Changing a nanobody against a glutamine amidotransferase

The target, a glutamine amidotransferase: MPAAPSALRLAVVEVTRSRPHDSAYHSYIDLLNSRVVREAEAQGYSVSRIAAADVGAEALLESTRDADAIVVMGGEDIAPRFYGGASEYPSQGRHFEVADEAQIALVRRAVETSTPLLGICRGLQIINVALGGTLVQDIGTETIHKNLDVPVDETMAGHDVAVRASSRLAATLGASVVVQSAHHQAVDALGSGLVVVATAADGLPEAVEHVSAPIIGIQWHPEDPGAPVGQLELLLAALHRDEALAA

The starting binder, a nanobody: QVQLVESGGGSVQAGGSLRLSCAASGSISSFYAVGWFRQAPGKEREGVAALDLDFGIPYYADSVKGRFTVSLDNAKNTVYLQMNSLKPEDTALYYCAARRERRAFLFRPDYYDYWGQGTQVTVSA

The two are predicted to dock like this:
């Protein structure tokens, strides 16, 4: 179906299109990413789906130069060198440093150009690291933020988050939100220009906003099939409203 | 530097109540969070309650949720821990702690920069 004239262009940026080492994880991640693409298309976006590790920073920046909005999807841990973390840490997974470098560069450009950007899960962490922040490398095994020792499609755990009433996020989702989460890392020191706008029952940061650029990161997964109806839809709709970003 | 002084500890029978106070020598509102921790003999120090001063939201360990309430009197520069329906397993030395920077985890003792000397709470059966 051809895009309508003047359709807004959305780039959905993921880590990689190939995970031969973990096909179950890849299938689940592809499900999540496809749900964002499908919902964005239903809202009338012309969507480009791009894998940062597969194309690299130069190609990613070039192909997204004219994007009207960007979504940075979840995925693997950011390599510690990008935030000065320990080279080895508990529950350490595979790193895709080409994706890390490319997505960091993409966020930095989006801040400079005031391009609307939503970071989901890893995407929040990329926003923080891109702006000089750090991460907690492992939040431990006794957590509300994921189910443990289950198949990958059962890792999402439901919990409440409190959202700062004055935030752009609260204007979109309200001040109290039920979310689906699966993450073992979290934001620690904040990057420049970021403020925490949502927090979990254990005090972990769950969302950030940039003070002047239309950049929002959330630690949870609105694209998970178990997420509250309409949550993803509202977040994607907010990306294309200039008035909402100016507030 | 900031000093924290706990008071209000004592002995009480099970089912009773106590209110702990944590008075700060500097402005308490300059901290990201104030937490209450406890340590029973032979056990590790554990988080009990914390107040996120940025969001104004209290947090509680599962073992005390519904029985304990943390609050702030900003005018008196004092944080309180109201402890109701006390149990013998609540017996411990209770500490007030504060941290200046936003960090993950409100119940990690190593993230807190300032500590009081502690006040003893003893709950008899």
């Amino acid at each position: 179906m051809p895009a309508a004239p003047s359709a807004l262009r959305l780039a959905v940026v993921e880590v990689t299109r190939s995970r031969p080492h973990d096909s179950a994880y890849h299938s689940y991640i592809d499900l999540l990413n496809s749900r964002v693409v499908r919902e964005a298309e239903a809202q009338g976006y012309s969507v480009s789906r791009i894998a940062a590790a597969d194309v690299g920073a130069e190609a990613l920046l070039e192909s997204t130069r004219d994007a009207d909005a960007i979504v940075v999807m979840g995925g693997e841990d950011i390599a510690p060198r990008f935030y000065g973390g320990a080279s080895e840490y508990p529950s350490q997974g595979r790193h895709f440093e080409v994706a890390d470098e490319a997505q960091i560069a993409l966020v930095r450009r989006a801040v400079e150009t005031s391009t609307p950007l939503l970071g989901i899960c890893r995407g929040l962490q990329i926003i923080n690291v891109a702006l000089g922040g750090t991460l907690v490398q492992d939040i431990g095994t006794e957590t509300i933020h994921k189910n443990l020792d289950v198949p990958v499609d059962e890792t999402m755990a439901g919990h409440d988050v409190a959202v700062r009433a004055s935030s752009r996020l609260a204007a979109t989702l309200g001040a109290s939100v039920v979310v689906q989460s699966a993450h073992h890392q979290a934001v620690d020191a904040l990057g420049s220009g970021l403020v925490v706008v949502a927090t979990a029952a254990d005090g972990l940061p769950e969302a950030v906003e940039h003070v002047s650029a239309p950049i929002i990161g959330i630690q949870w997964h609105p694209e998970d099939p178990g997420a509250p109806v309409g949550q993803l839809e509202l977040l994607l709709a907010a990306l294309h409203r200039d008035e909402a970003l100016a507030a | 530097q900031v000093q924290l002084v706990e008071s209000g500890g004592g002995s009480v029978q099970a089912g009773g109540s106590l209110r702990l106070s944590c008075a700060a020598s500097g402005s308490i509102s300059s901290f990201y969070a104030v937490g209450w921790f406890r340590q029973a003999p032979g056990k590790e120090r554990e988080g009990v309650a914390a107040l996120d001063l940025d969001f104004g939201i209290p947090y509680y360990a599962d073992s005390v949720k519904g029985r304990f309430t943390v609050s702030l009197d900003n005018a008196k520069n004092t944080v309180y821990l109201q402890m109701n329906s006390l149990k013998p397993e609540d017996t411990a030395l209770y500490y007030c702690a504060a941290r200046r920077e936003r960090r993950a985890f409100l119940f990690r003792p190593d993230y807190y920069d300032y500590w009081g000397q502690g006040t003893q709470v003893t709950v008899s059966a």

The site is a patch of target strands and loops, with a nonpolar stretch around Val196 and charges at Arg164 and Asp188. The binder reaches it with its CDR2 and CDR3 loops. All structures and binding outcomes here are computed, not measured. Residues are numbered sequentially along each chain, without an antibody numbering scheme. Each mutant is built on and compared with the baseline, the best design so far.

The first mutant is R99F+F105L+L106Y, all in CDR3. Arg99 has no steady contact, Phe105 rests against the target's Val136, Ile139 and Leu204, and Leu106 grazes its Gly203. This mutant is predicted to underperform the baseline. It has no reliable pose. Leucine may fill Phe105's nonpolar patch less well, but the three changes cannot be separated here.

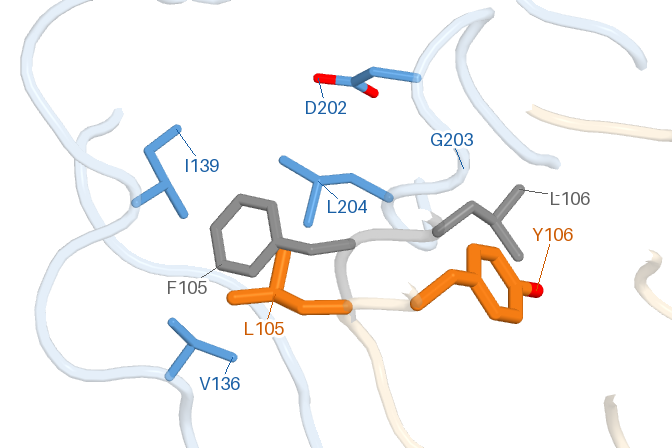
F105L and L106Y near the target's Val136, Ile139, Gly203 and Leu204, with old side chains gray, new ones orange and target residues blue. Each close-up shows one of several predicted models, with close polar atoms joined by dashes; the discussion ignores those that don't recur across predictions.

Next comes Y32I+F55E. Tyr32, in CDR1, makes no lasting contact, while Phe55, in CDR2, lies across the target's Arg164 and Val196 through Thr199. With these changes, predicted affinity falls steeply. No dependable pose emerges. A carboxylate is costly to bury against valines and alanine, which makes F55E the likelier cause.

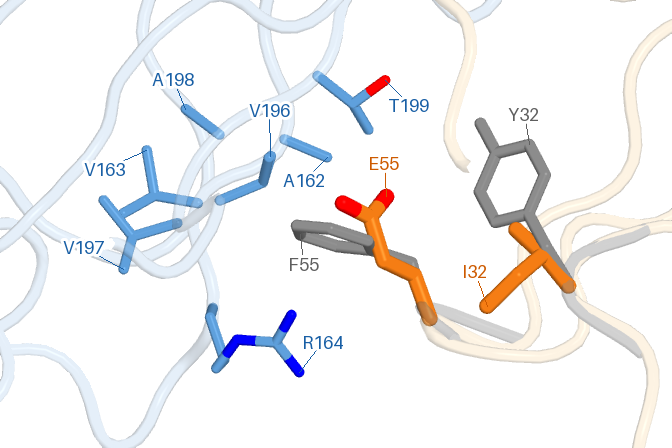
F55E and Y32I laid onto the baseline pose, with the target's Arg164 and Val196 through Thr199.

R102N+Y111L alters CDR3, where Arg102 leans on the target's Val196 and Tyr111 has no steady partner. Should the binder carry this pair, its affinity is expected to drop sharply. Its placement becomes uncertain. Polar asparagine may cover valine less well than arginine's hydrocarbon stem does, though Y111L could also contribute.

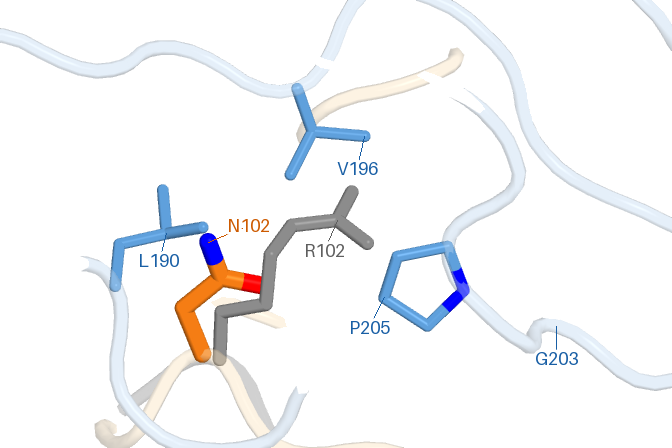
R102N laid onto the baseline pose, near the target's Leu190 and Val196.

F55N+Y59K replaces two CDR2 rings. Phe55 covers the target's Val196 stretch, while Tyr59 hydrogen-bonds to its Thr199 and lies along Ala201, Asp202 and Gly203. In this binder, the pair greatly reduces predicted binding. The complex cannot be modelled with confidence. Trading broad rings for an amide and a flexible cation probably gives up too much buried surface.

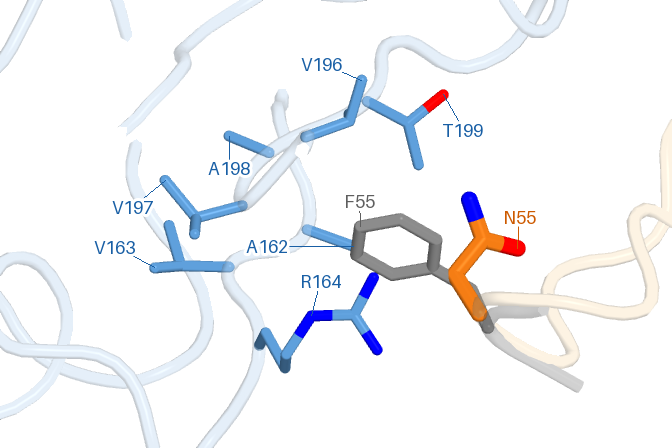
F55N laid onto the baseline pose, beside the target's Arg164 and Val196 through Thr199.

In D54E+F55L+L106H, the binder gives up Asp54, which forms a salt bridge with the target's Arg164, along with the Phe55 ring and Leu106's light touch on Gly203. The prediction marks this as probably neutral, and the baseline stays. The pose, however, is different: Glu54 has no steady partner, Leu55 meets the target's Val211, and His106 meets its Val196. A tie reached this way does not show that leucine can do Phe55's original job.

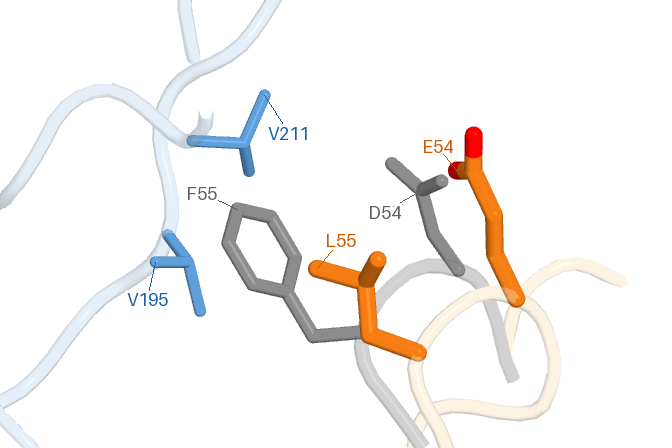
F55L and D54E near the target's Val195 and Val211, with the old binder laid onto the new pose.

R103K is a single CDR3 change. Arg103 lies against the target's Asp188 and forms a salt bridge with it. After R103K, the binder is predicted to hold on far more loosely than the baseline. No trustworthy pose remains. Since lysine keeps the charge, the position probably depends on arginine's reach or its flat guanidinium group, which offers more surface and more hydrogen bonds.

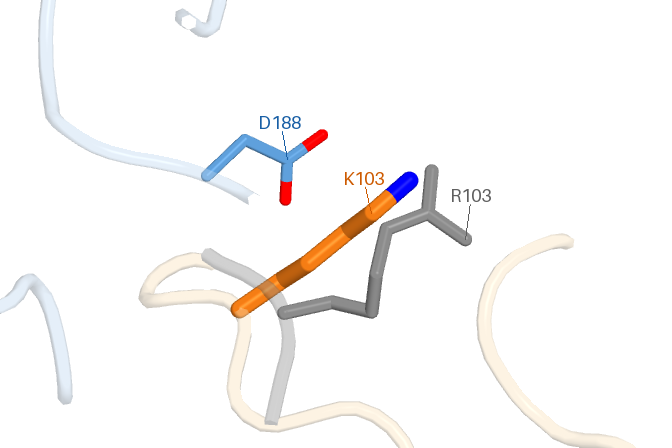
R103K laid onto the baseline pose, next to the target's Asp188.

D54N+L106V removes the charge that pairs the binder's Asp54 with the target's Arg164 and shortens Leu106, at the edge of the target's Gly203. This mutant's predicted binding parallels the baseline's, and it is not kept. The pose shifts, with neither Asn54 nor Val106 in steady contact. The salt bridge may help set the orientation, as both ties replace Asp54, but both also replace Leu106.

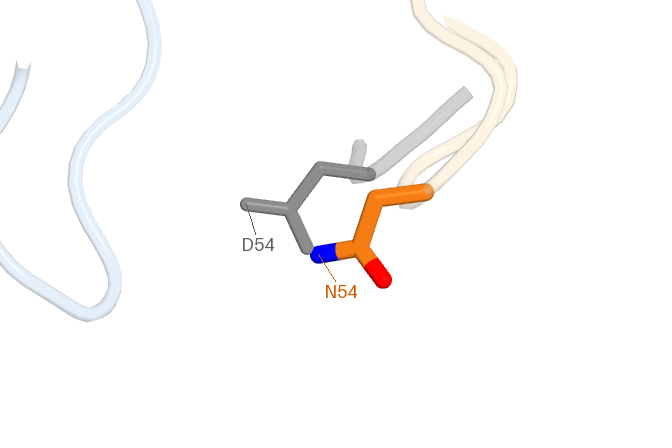
D54N, with the old binder laid onto the new pose and no target residue close enough to draw.

Y59F+A104V removes the hydroxyl from Tyr59, the partner of the target's Thr199, and enlarges Ala104, whose backbone hydrogen-bonds to the target's Asp188. With this pair, modelled affinity falls a long way. The binder finds no convincing placement. A lost hydrogen bond could explain this, as could a branched side chain crowding a close backbone approach.

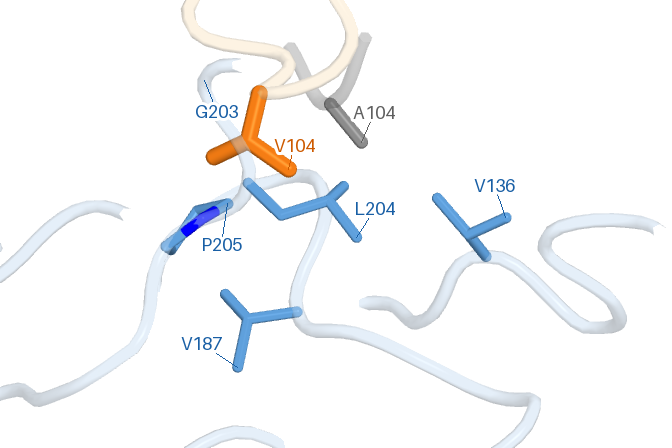
A104V laid onto the baseline pose, among the target's Val136, Val187, Leu204 and Pro205.

F55S+F105L shrinks both interface phenylalanines, one over the target's Val196 stretch and the other against its Val136, Ile139 and Leu204. Should the binder carry both changes, its predicted affinity will be much lower. The pose is unreliable. Each loop probably loses nonpolar contact, though the share due to each is unknown.

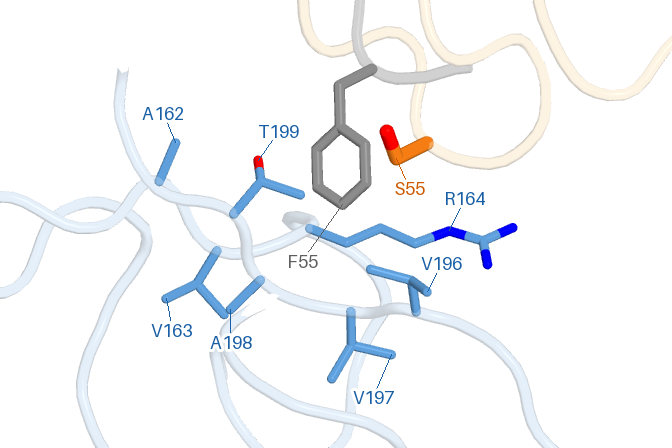
F55S beside the target's Ala162, Arg164 and Val196 through Thr199.

D54Q+Y59L+R102I changes the binder residues that meet the target's Arg164, Thr199 and Val196, respectively. Together they are computed to reduce binding severely. No clear pose results. Glutamine cannot form a salt bridge and leucine has no hydroxyl, so isoleucine at 102 cannot be judged separately.

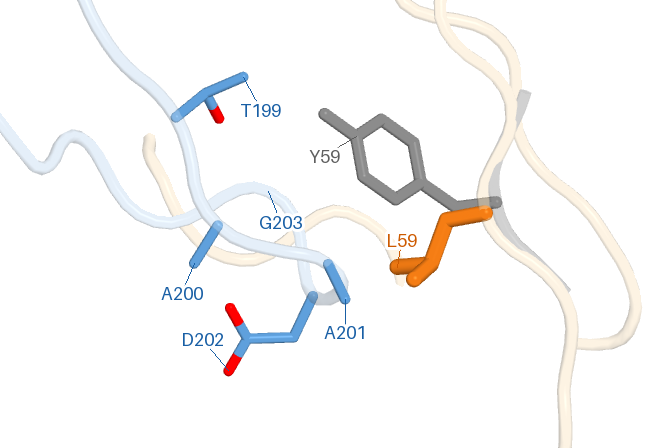
Y59L laid onto the baseline pose, along the target's Thr199 through Gly203.

Y59F+A104V+L106A revisits the binder's hydrogen-bonding positions facing Thr199 and Asp188, and also trims Leu106 beside the target's Gly203. The prediction is of a much worse binder. Its placement is again uncertain, so L106A does not rescue the other two changes.

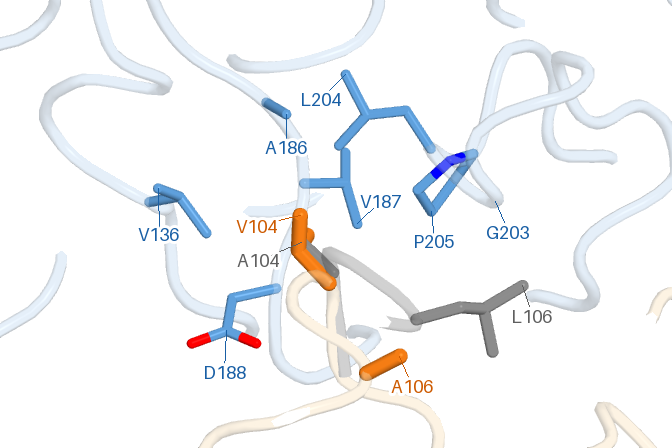
A104V and L106A near the target's Val187, Asp188, Gly203 and Leu204.

L106Y+Y111D changes two CDR3 residues: Leu106 only brushes the target's Gly203, and Tyr111 has no lasting contact. Afterward, the binder is predicted to hold on more tightly, and this mutant becomes the baseline. Tyr106 now lies against Gly203, Asp111 has no steady partner, and the binder's Arg108 gains a salt bridge with the target's Asp188. Glycine leaves backbone exposed for a flat ring to cover, which may help, although neither change is tested alone. L106Y also appeared in the first mutant, whose loss may therefore stem from its other changes.

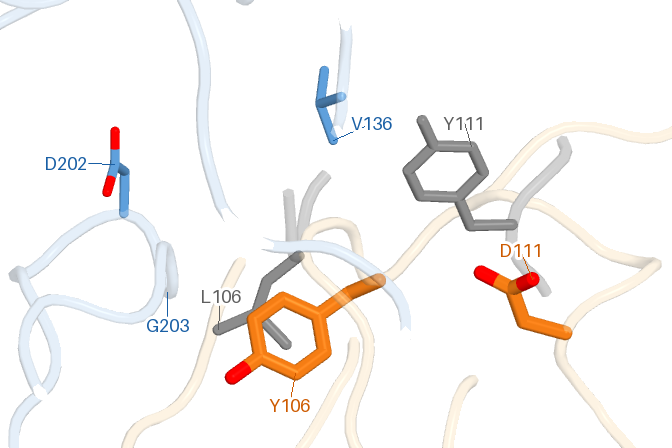
L106Y and Y111D, with the target's Val136, Asp202 and Gly203.

A104H replaces the binder's Ala104, which now sits against the target's Asp188 as well as hydrogen-bonding to it through the backbone. This mutant is predicted to underperform the baseline by a wide margin. It lacks a credible pose. Histidine probably does not fit where the backbone comes so close, consistent with both valine mutants.

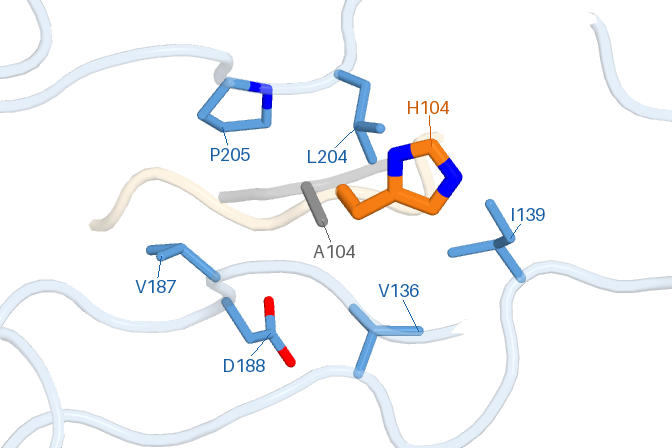
A104H among the target's Val136, Val187, Asp188 and Leu204.

R102P puts proline in place of the CDR3 arginine resting on the target's Val196. With this change, predicted affinity rises, and the mutant becomes the baseline. Pro102 keeps the Val196 contact and adds the target's Leu190. A compact nonpolar ring plausibly suits these aliphatic side chains, and its restricted backbone may steady the loop in a way asparagine and isoleucine would not.

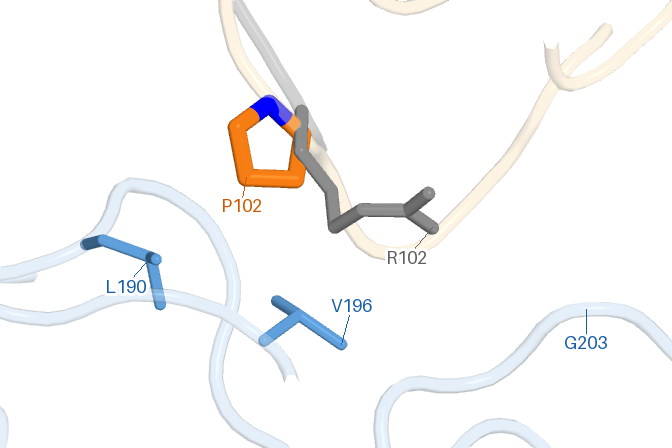
R102P beside the target's Leu190 and Val196.

R99F now appears alone, at a CDR3 position with no steady target contact. Should the binder carry it, its affinity is expected to fall sharply. No reliable pose is found. The contacts do not explain this, though an effect on the loop's shape is possible.

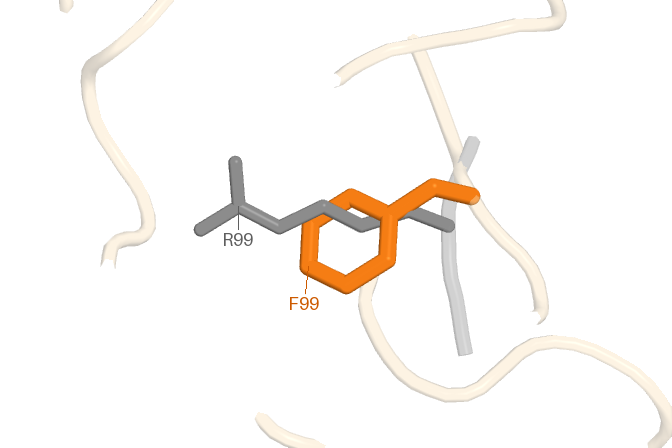
R99F, with no target residue close enough to draw.

D52N+P58T+R99F combines that change with two in CDR2, and none of the old residues touches the target steadily. In this binder, the trio boosts predicted binding and becomes the baseline. The new residues make no steady contacts either, but their neighbors shift. The binder's Phe55 gains the target's Ala162, Ile57 gains Gly203 and Phe105 regains Ile139, while Tyr59 leaves Gly203. Since R99F alone was strongly unfavorable, one or both CDR2 changes appear to offset it, perhaps by reshaping the loops.

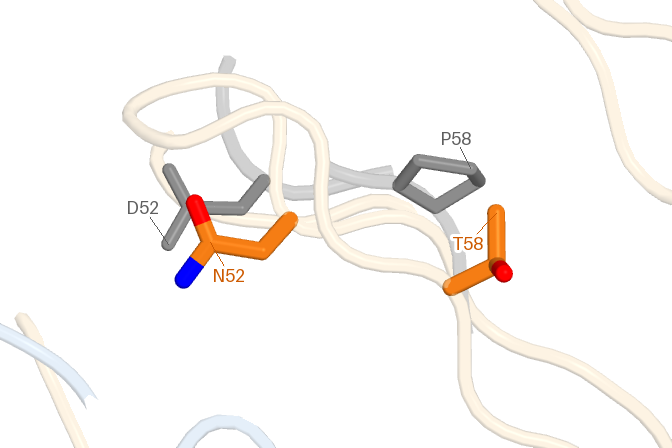
P58T and D52N, with no target residue close enough to draw.

P102Y replaces the binder's proline against the target's Leu190 and Val196. After this change, the modelled hold is far looser than the baseline's. The binder has no well-defined placement. Tyrosine may be too bulky here, and it also releases proline's constraint on the backbone.

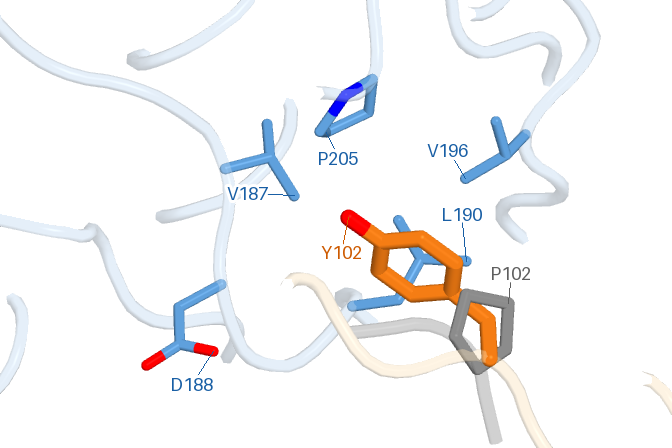
P102Y near the target's Asp188, Leu190 and Val196.

The best design overall carries D52N+P58T+R99F+R102P+L106Y+Y111D. It is predicted to bind far better than the start, with a confidently modelled interface.

Its sequence is: QVQLVESGGGSVQAGGSLRLSCAASGSISSFYAVGWFRQAPGKEREGVAALNLDFGITYYADSVKGRFTVSLDNAKNTVYLQMNSLKPEDTALYYCAAFREPRAFYFRPDDYDYWGQGTQVTVSA

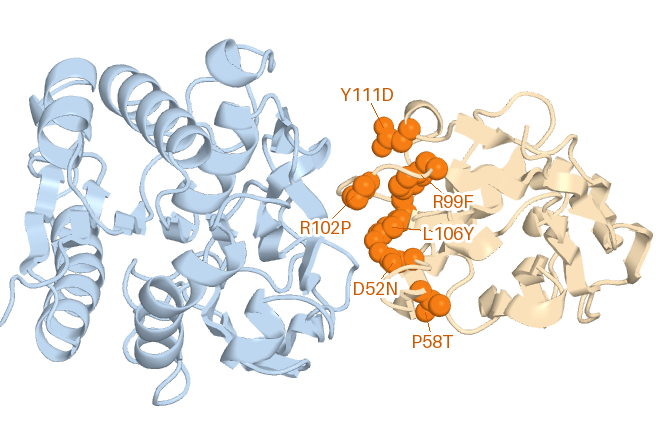
The whole final complex, target pale blue and binder pale orange, with side chains that differ from the start as orange spheres.

The predictions favor a binder that covers this target's nonpolar patches with rings. Phe55 spans the target's Ala162, Arg164 and Val196 through Thr199, with Ile57 nearby on Thr199 and Gly203. Phe105 covers the target's Val136, Ile139 and Leu204, compact Pro102 fits against Leu190 and Val196, and Tyr106 lies on Gly203 and hydrogen-bonds to its backbone.

They also favor partners for the target's charges. The binder's Asp54 pairs with Arg164. Around the target's Asp188, Arg108 supplies the final salt bridge, Arg103 rests against it and Ala189, and small Ala104 provides a backbone hydrogen bond. The binder's Asp111 ends up near that same negative charge, a possible liability.

The predictions argue against lysine at binder position 103, bulk at 104, tyrosine at 102 and R99F without its CDR2 companions. Less firmly, since these come only from combined changes, they disfavor polar residues at 55, leucine at 105 and replacing Tyr59, although that residue is no longer among the final contacts.